# Tuning a helical minibinder against a radical SAM protein

The target was a radical SAM core domain-containing protein, or possibly one domain of it. Its binding site combined a patch of β-strands with neighbouring loops and helices.

Target sequence: METNGYGLTSKNLDRLKFSGVDAFWLDIKAYDDRVHRRLTGCSNERILRLPQEIRKRGFVLEVLSLFIPGWVEGDQIEKIARILVDMDPQIPYTILAFFPEYQLKDVPSPSLKQMLGAYERVKSLGLMNVRLGNIGRFVRTAEEFELVKNLL

The starting binder, 63 residues long: MSFFEFLRKRDLRIMARNLAEDNKEKYKKDPKNKEIQKILEIFKKEYPEDEDEALKIFLSTLQ

A model of the two together, with the target as the first chain:
Amino acid sequence: METNGYGLTSKNLDRLKFSGVDAFWLDIKAYDDRVHRRLTGCSNERILRLPQEIRKRGFVLEVLSLFIPGWVEGDQIEKIARILVDMDPQIPYTILAFFPEYQLKDVPSPSLKQMLGAYERVKSLGLMNVRLGNIGRFVRTAEEFELVKNLL
Amino acid sequence: MSFFEFLRKRDLRIMARNLAEDNKEKYKKDPKNKEIQKILEIFKKEYPEDEDEALKIFLSTLQ
């Protein structure tokens, strides 16, 4: 189940487990609560605790975050990744490139260099299962393909 | 298939198409162009499970 975590109370997690849901793809929008509130209108306090709440109930957890230039960059992505490393360094984490389609239309997509920098920060923490997503559009040369060939 | 595997396969297809589009004129001038050969080498070496689909898209888009 892909989710942003709203409505995932302890009671609702128990109900989903009973209904046969066994996996979550959790979208963590930001580590910084001010940024999270500006992006979503809501606090991230509960969202940042969800990885542990999901895992302790025996669900499979995978996590994703958007890299959004000026809003959510390598520093916040690293802090999210540290939460995951402290729990289990094998938790899959995907860093997605932001593309302005509906909201934040004045915000550019990240560069390939920014995406690679965020990847390296997260890998240096010891998170073992890290991927980049939405980066295929950036890859235009053999040199660029060589840089990302193992990161997709 | 997991959600992330679906995203990865979609991303590979987009990348294969874009790599071919940007190299189409080089291919017309010289099908043995070194950059195109390097791209082929990477597809064959690093994406064996996905080679037929992504490589197929790359080659058909070059045409």
């Amino acid at each position: 189940m892909e989710t942003n975590g709203y409505g995932l109370t302890s009671k609702n997690l128990d109900r989903l487990k009973f209904s046969g849901v066994d996996a979550f793809w959790l979208d963590i929008k930001a580590y910084d609560d001010r940024v999270h509130r500006r992006l979503t209108g809501c606090s991230n306090e509960r969202i940042l605790r969800l990885p542990q709440e999901i895992r302790k109930r025996g669900f499979v957890l995978e996590v994703l975050s958007l890299f959004i230039p000026g809003w959510v960059e390598g520093d916040q992505i690293e802090k999210i990744a540290r939460i995951l490393v402290d729990m289990d360094p094998q938790i899959p984490y995907t860093i997605l490139a932001f593309f302005p389609e509906y909201q934040l239309k004045d915000v550019p997509s990240p560069s390939l260099k920014q995406m690679l920098g965020a990847y390296e920060r997260v890998k240096s923490l010891g998170l073992m299962n890290v991927r980049l997503g939405n980066i295929g559009r950036f890859v235009r040369t053999a040199e660029e393909f060589e840089l990302v060939k193992n990161l997709l | 298939m997991s959600f992330f595997e679906f995203l990865r396969k979609r991303d590979l297809r987009i990348m294969a198409r874009n790599l071919a589009e940007d190299n189409k004129e080089k291919y017309k001038k010289d099908p043995k162009n070194k950059e195109i050969q390097k791209i082929l080498e990477i597809f064959k070496k690093e994406y064996p499970e996905d080679e037929d689909e992504a490589l197929k898209i790359f080659l058909s888009t070059l045409q």

All structures and binding outcomes here were computed, and none was measured in an experiment.

The binder's first helix ran from the target's strands, around Trp25 and Thr94, past its Asn134–Arg140 stretch. The second helix lay against the target helix carrying Phe145 and Lys149. Each new design added substitutions to the working design, meaning the best binder so far, and was compared with it.

## 1. Asp11Asn + Phe43Tyr

Applied to the starting binder, Asp11Asn + Phe43Tyr was predicted to be detrimental to binding. Asp11 had hydrogen-bonded to the target backbone at Asn134, Ile135 and Gly136. Neutral Asn traded the Asn134 bond for one to Leu132, while Tyr43 kept the old contact with target Phe145. A carboxylate is a strong acceptor for backbone NH groups, so losing it may have hurt, although the binder's Phe4 also lost packing.

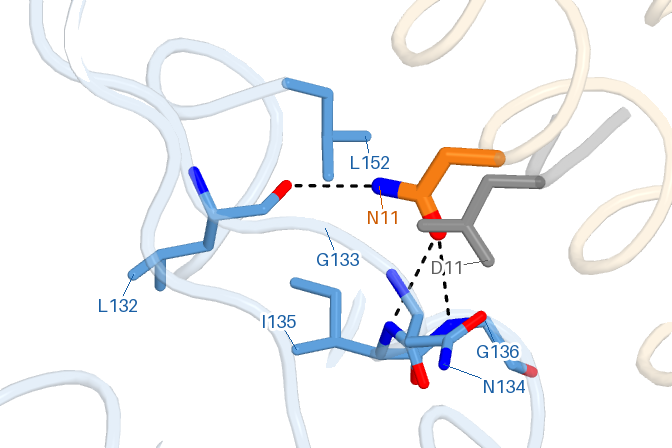
Asp11Asn beside target Leu132–Gly136, with the old side chain in gray, the new one in orange and target residues in blue. Only one of the repeated predictions is pictured each time, with dashes for its possible hydrogen bonds; the discussion ignores those that don't recur across predictions.

## 2. Phe3Trp + Asp11Met

When Phe3Trp + Asp11Met was made, predicted binding went down. Trp3 touched the same target residues as Phe had, Glu2 and Trp25. Met11 lay against the target's Gly133–Ile135 loop but formed none of Asp's hydrogen bonds. Covering polar backbone with a greasy side chain was the likelier problem.

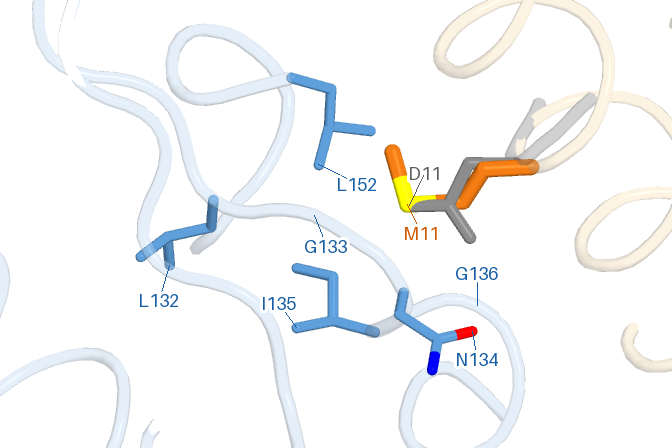
Asp11Met with target Leu132–Gly136 and Leu152.

## 3. Glu5Ala + Glu46Arg

Bearing Glu5Ala + Glu46Arg, the binder had about the same predicted affinity, so the working design stayed in place. Position 5 had no consistent target contact before or after. Arg46 gave up Glu's salt bridge to target Lys149 but hydrogen-bonded to that residue's backbone and to Asn150, which may have compensated.

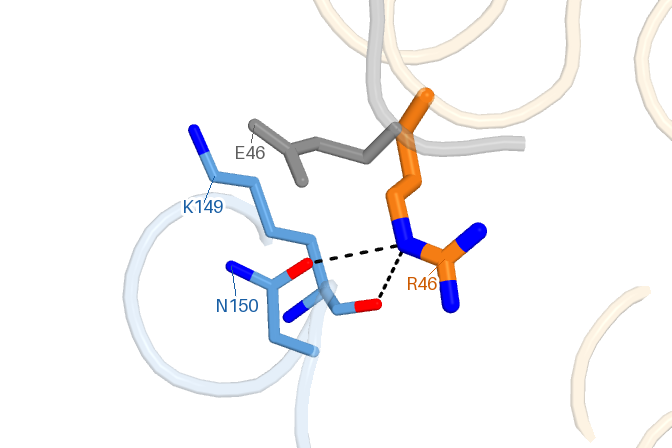
Glu46Arg near target Lys149 and Asn150.

## 4. Leu7Tyr + Arg8Phe

Leu7Tyr + Arg8Phe was predicted to harm binding. Leu7 had only grazed target Leu96, whereas Tyr settled against it and Gly133. Phe8 kept Arg's contact with target Leu152 and removed a positive charge from beside Arg131. Both changes looked sensible locally, but the binder's Phe4 shifted off target Trp25 and Glu62, so the larger rings may have disturbed the seating of the helix.

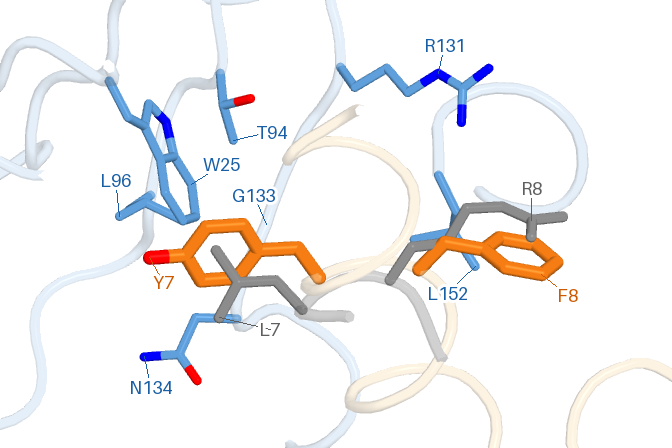
Leu7Tyr and Arg8Phe with target Leu96, Arg131, Gly133 and Leu152.

## 5. Asp11Gln + Leu12Phe

With Asp11Gln + Leu12Phe, modelled binding fell. Gln11 bonded to the target backbone at Leu132, Asn134 and Ile135 but lost Gly136. Phe12 simply inherited Leu's contact with target Leu152. A longer, uncharged side chain plausibly fitted the loop less well than Asp, though the added bulk at 12 could also have contributed.

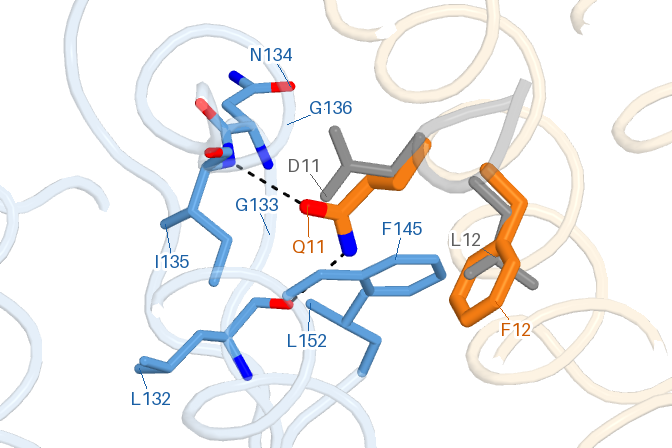
Asp11Gln and Leu12Phe with target Leu132–Gly136, Phe145 and Leu152.

## 6. Phe3Val + Arg8Asp

Carrying Phe3Val + Arg8Asp, the binder was expected to bind less strongly. Asp8 turned the like-charge pairing with target Arg131 into a salt bridge, but no longer touched Leu152. The smaller Val3 kept target Trp25 and lost Glu2. The new charge pair apparently did not make up for the lost packing.

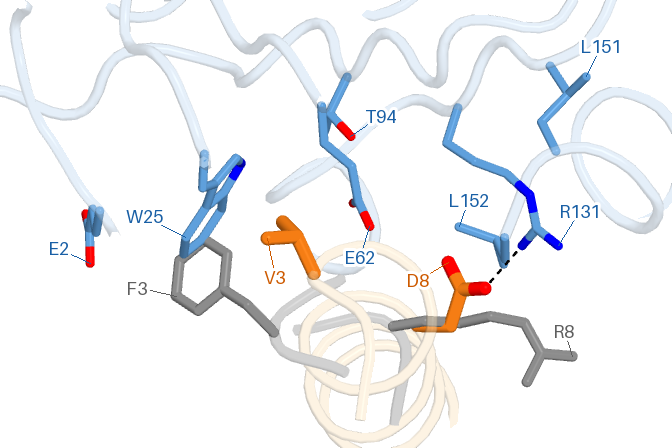
Phe3Val and Arg8Asp with target Glu2, Trp25, Arg131 and Leu152.

## 7. Phe43Leu + Tyr47Gly

Applied to the working design, Phe43Leu + Tyr47Gly was unfavorable for predicted binding. Leu43 still reached target Phe145. Tyr47, in the loop after the binder's second helix, had rested on Phe145 and hydrogen-bonded to the backbone of target Lys149, and Gly did neither. Removing both rings probably left this hydrophobic patch poorly covered.

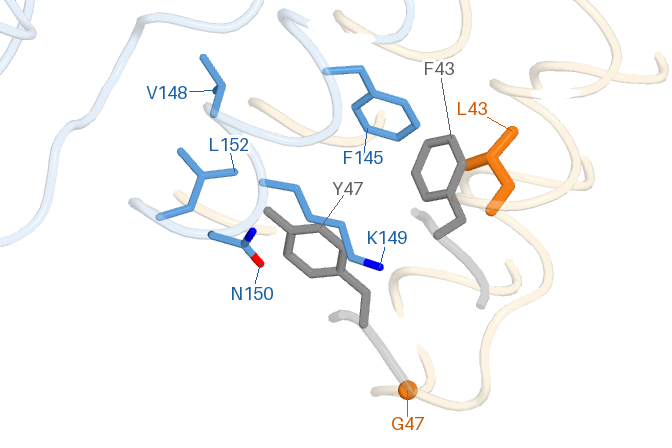
Phe43Leu and Tyr47Gly with target Phe145, Lys149 and Leu152.

## 8. Asp11Glu + Lys38Asp

Making Asp11Glu + Lys38Asp lowered predicted binding. Glu11 preserved the charge and the backbone hydrogen bonds to target Asn134–Gly136, though its packing moved from Ile135 to Gly133. Asp38 lost Lys's salt bridge to target Glu146 and barely reached Ala142. Either the extra length at 11 or the charge reversal near an acidic target residue could have been responsible.

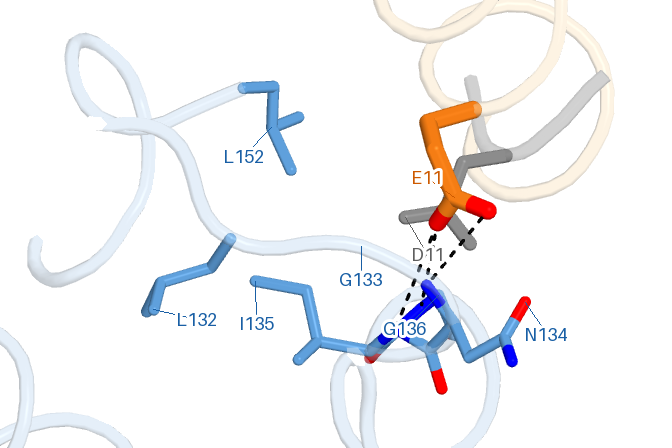
Asp11Glu with target Leu132–Gly136.

## 9. Phe4Gln + Tyr47Phe

Bearing Phe4Gln + Tyr47Phe, the binder was predicted to bind more strongly, and this became the working design.

Phe4 had sat on the target's Trp25, Glu62, Leu64 and Thr94. Gln instead lay against Pro92 and Arg131 and hydrogen-bonded to the backbone of Tyr93 and Asn129, a job suited to an amide that both donates and accepts. The binder's backbone at positions 3 and 4 bonded to target Glu62, and its Phe3 picked up Leu64.

Phe47 lost Tyr's hydrogen bond but packed against target Phe145, Lys149 and Leu152. Both positions seemed better matched to their surroundings, and neither substitution could be credited alone.

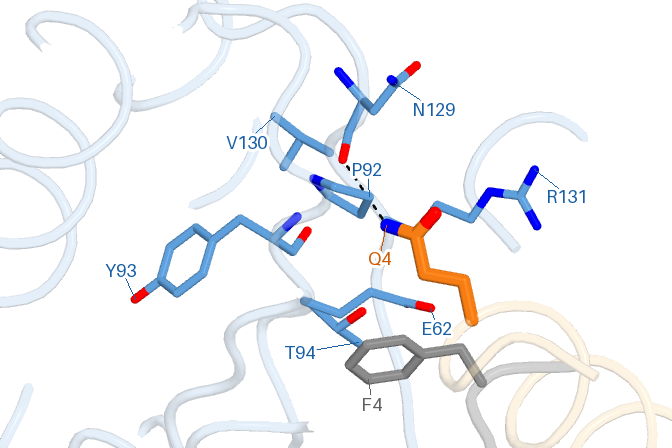
Phe4Gln with target Glu62, Pro92, Tyr93, Asn129 and Arg131.

## 10. Ser2Trp + Arg8Tyr

Ser2Trp + Arg8Tyr was predicted to be strongly detrimental. Ser2 had just brushed the target, while Trp lay on target Trp25 and bonded to Glu62 through its backbone. Tyr8 kept the contact with target Leu152. Further along the helix, however, binder Leu12 lost target Phe145 and Leu152, and Asp11 lost its packing on Gly136. New contacts at the tip may have come at the expense of the helix's middle.

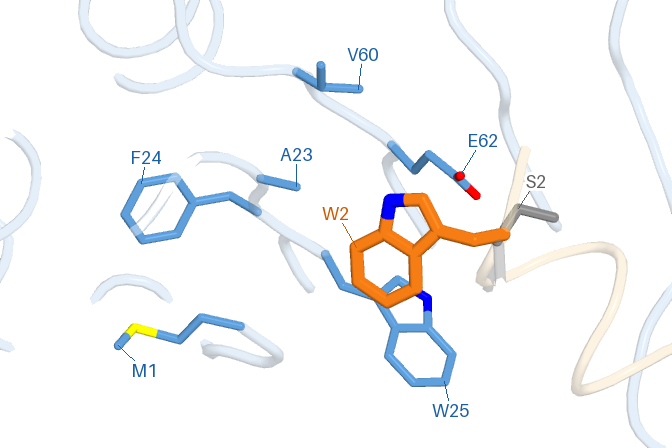
Ser2Trp with target Trp25 and Glu62.

## 11. Phe3Tyr + Leu7Tyr

When Phe3Tyr + Leu7Tyr was introduced, predicted binding stayed roughly put, and the pair was not kept. Tyr3 retained Phe's contacts on the target's strands and added Leu96. Tyr7 kept target Leu96 and exchanged Thr94 for Gly133 and Asn134. That Tyr7 was tolerated here cast some suspicion on Arg8Phe in design 4, although the background had since changed.

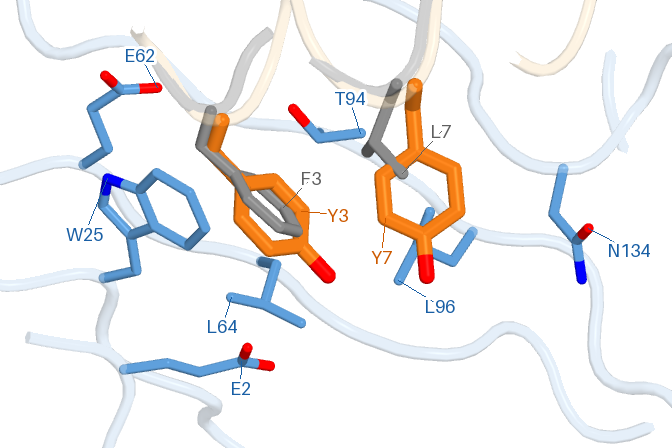
Phe3Tyr and Leu7Tyr with target Trp25, Leu64, Thr94, Leu96 and Asn134.

## 12. Gln4Leu + Met15Arg

With Gln4Leu + Met15Arg, the binder's computed affinity was far lower. Leu4 lost all of Gln's hydrogen bonds and touched only target Thr94. Arg15 kept Met's contacts with target Gly136, Val139, Phe145 and Leu152, and bonded to the backbone of Val148, but it brought a charge into a largely hydrophobic patch. Each position had probably received the wrong kind of chemistry.

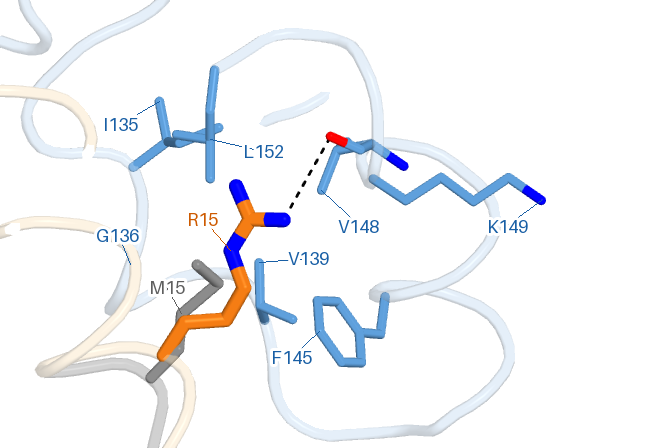
Met15Arg with target Gly136, Val139, Phe145, Val148 and Leu152.

## 13. Ser2Arg + Asn18Asp

Ser2Arg + Asn18Asp was predicted to be about neutral and was set aside. Arg2, like Ser, hardly met the target. Asp18 kept Asn's packing against target Arg140 and added salt bridges to it and Arg137. Charge pairs on a surface compete with water and often yield little, and binder Met15 also lost touch with target Leu152.

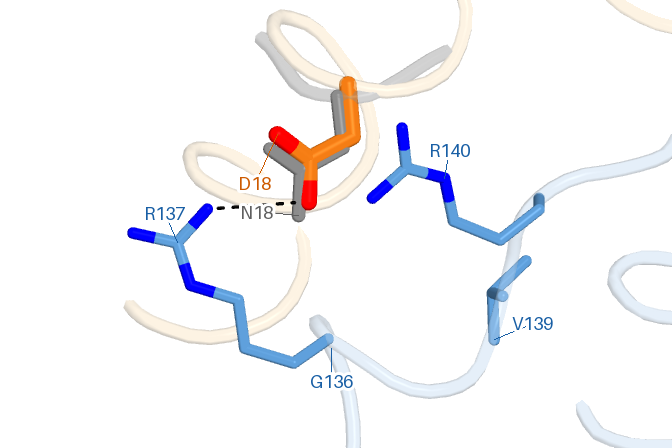
Asn18Asp with target Arg137 and Arg140.

## 14. Leu7Gln + Met15Ile

Making Leu7Gln + Met15Ile raised predicted binding, and the pair joined the working design. Gln7 kept target Leu96 but lost Thr94. Ile15 held on to target Gly136, Val139 and Phe145 while releasing Leu152, which binder Asp11 now touched. The binder's Arg8 also no longer sat close to target Arg131.

Each substituted residue touched less of the target than before, so the contacts did not fully explain the gain. Reduced repulsion may have helped, as may a hydrophobic side chain at 15 that was less flexible than Met.

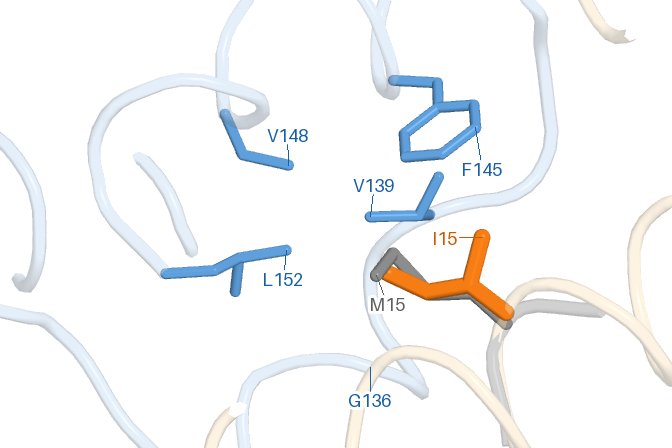
Met15Ile with target Gly136, Val139, Phe145 and Leu152.

## 15. Ile14Ser + Leu19Trp

Bearing Ile14Ser + Leu19Trp, the binder was predicted to bind much less strongly. Ser14 kept target Gly136 but lost Arg137. Trp19 bonded to the backbone of target Arg140 and still met Phe145, yet gave up Leu's contacts with Val139 and Thr141. Binder Leu12 also came away from target Phe145 and Leu152. Shrinking one side chain and enlarging another seemed to have spoiled a close fit.

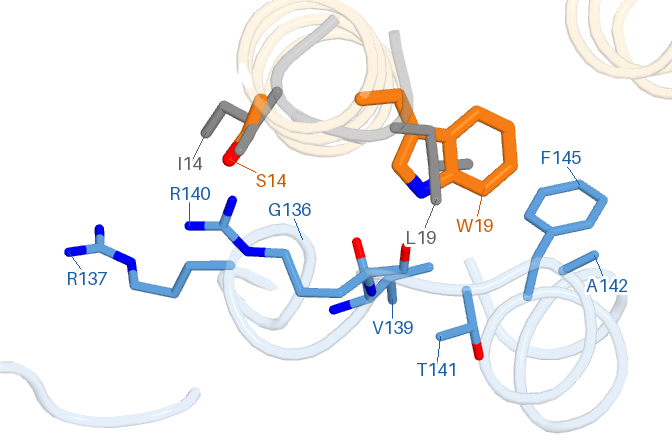
Ile14Ser and Leu19Trp with target Gly136, Arg137, Val139–Thr141 and Phe145.

## 16. Phe6Arg + Glu46Asp

Applied to the working design, Phe6Arg + Glu46Asp had little effect on predicted binding and was not adopted. Phe6 had only skimmed target Trp25, and Arg made no lasting contact. Asp46 preserved the salt bridge to target Lys149. Binder Phe3 moved from the target's Leu64, Thr94 and Leu96 toward its Met1, Glu2 and Ala23, suggesting that this ring had more than one acceptable resting place.

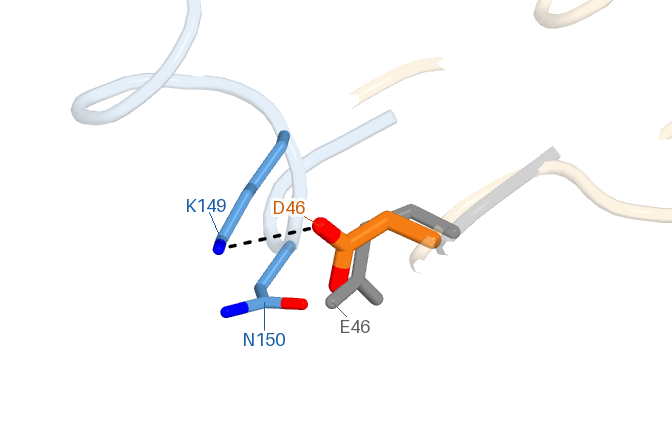
Glu46Asp near target Lys149 and Asn150.

## 17. Ser2Lys + Phe3Glu

With Ser2Lys + Phe3Glu, predicted binding dropped. Lys2 lost even Ser's slight contact. Of Phe3's broad footprint on the target's strands, Glu kept only Trp25. Neighbouring binder Gln4 lost its hydrogen bonds to target Glu62, Tyr93 and Asn129, gaining one to Thr94. An acid was probably a poor match for a partly hydrophobic surface that already held Glu62.

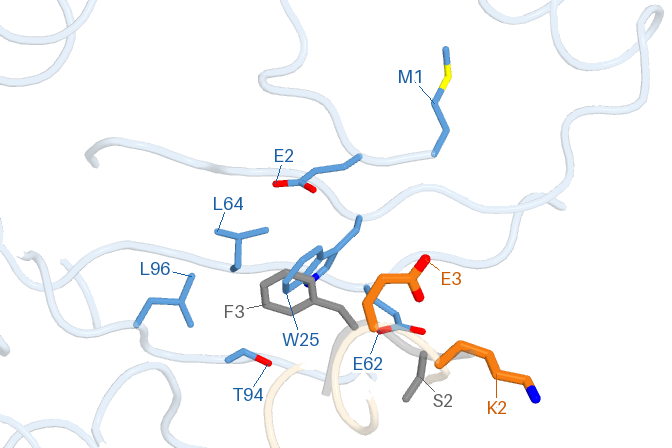
Ser2Lys and Phe3Glu with target Trp25, Glu62, Leu64, Thr94 and Leu96.

## What this target wants from a binder

The best binder overall was design 14, which carried Phe4Gln + Leu7Gln + Met15Ile + Tyr47Phe. It was predicted to bind better than the starting design, with a confidently modelled interface.

Final sequence: MSFQEFQRKRDLRIIARNLAEDNKEKYKKDPKNKEIQKILEIFKKEFPEDEDEALKIFLSTLQ

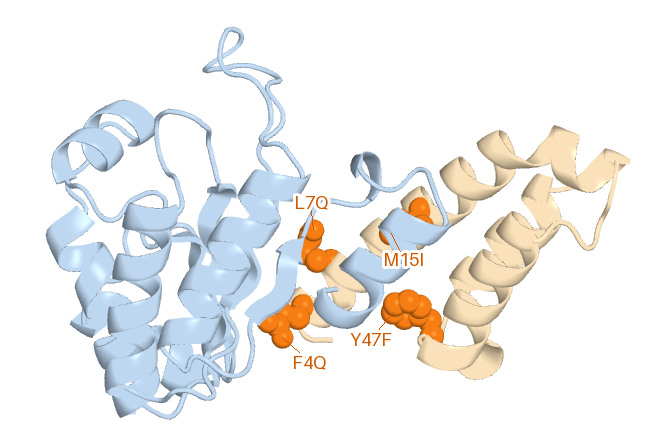
The final complex, with the target in pale blue, the binder in pale orange and side chains that differ from the start as orange spheres.

Because substitutions came in pairs, the preferences at individual positions were inferences. On the target's strands, the predictions favored an aromatic ring at binder position 3, beside a Gln4 able to hydrogen-bond to the target backbone. Position 7 accepted Leu or Tyr, and held Gln in the best design. At position 11 they favored the short carboxylate of Asp against the target's Asn134–Gly136 backbone, as every design that replaced it fared worse.

Around target Val139, Phe145 and Leu152, the predictions favored close hydrophobic packing from the binder's Leu12, Ile15, Leu19, Phe43 and Phe47, with Ile14 alongside on target Gly136 and Arg137. Binder positions 5, 6, 18 and 46 were more forgiving, and extra salt bridges brought no evident gain.

The predictions argued against a charge at 3 or 15, a hydrophobic residue at 4, and stripping the side chain from 47. They also disfavored shrinking 14 while enlarging 19, and every tested replacement of Arg8, despite its original position near a positive charge on the target.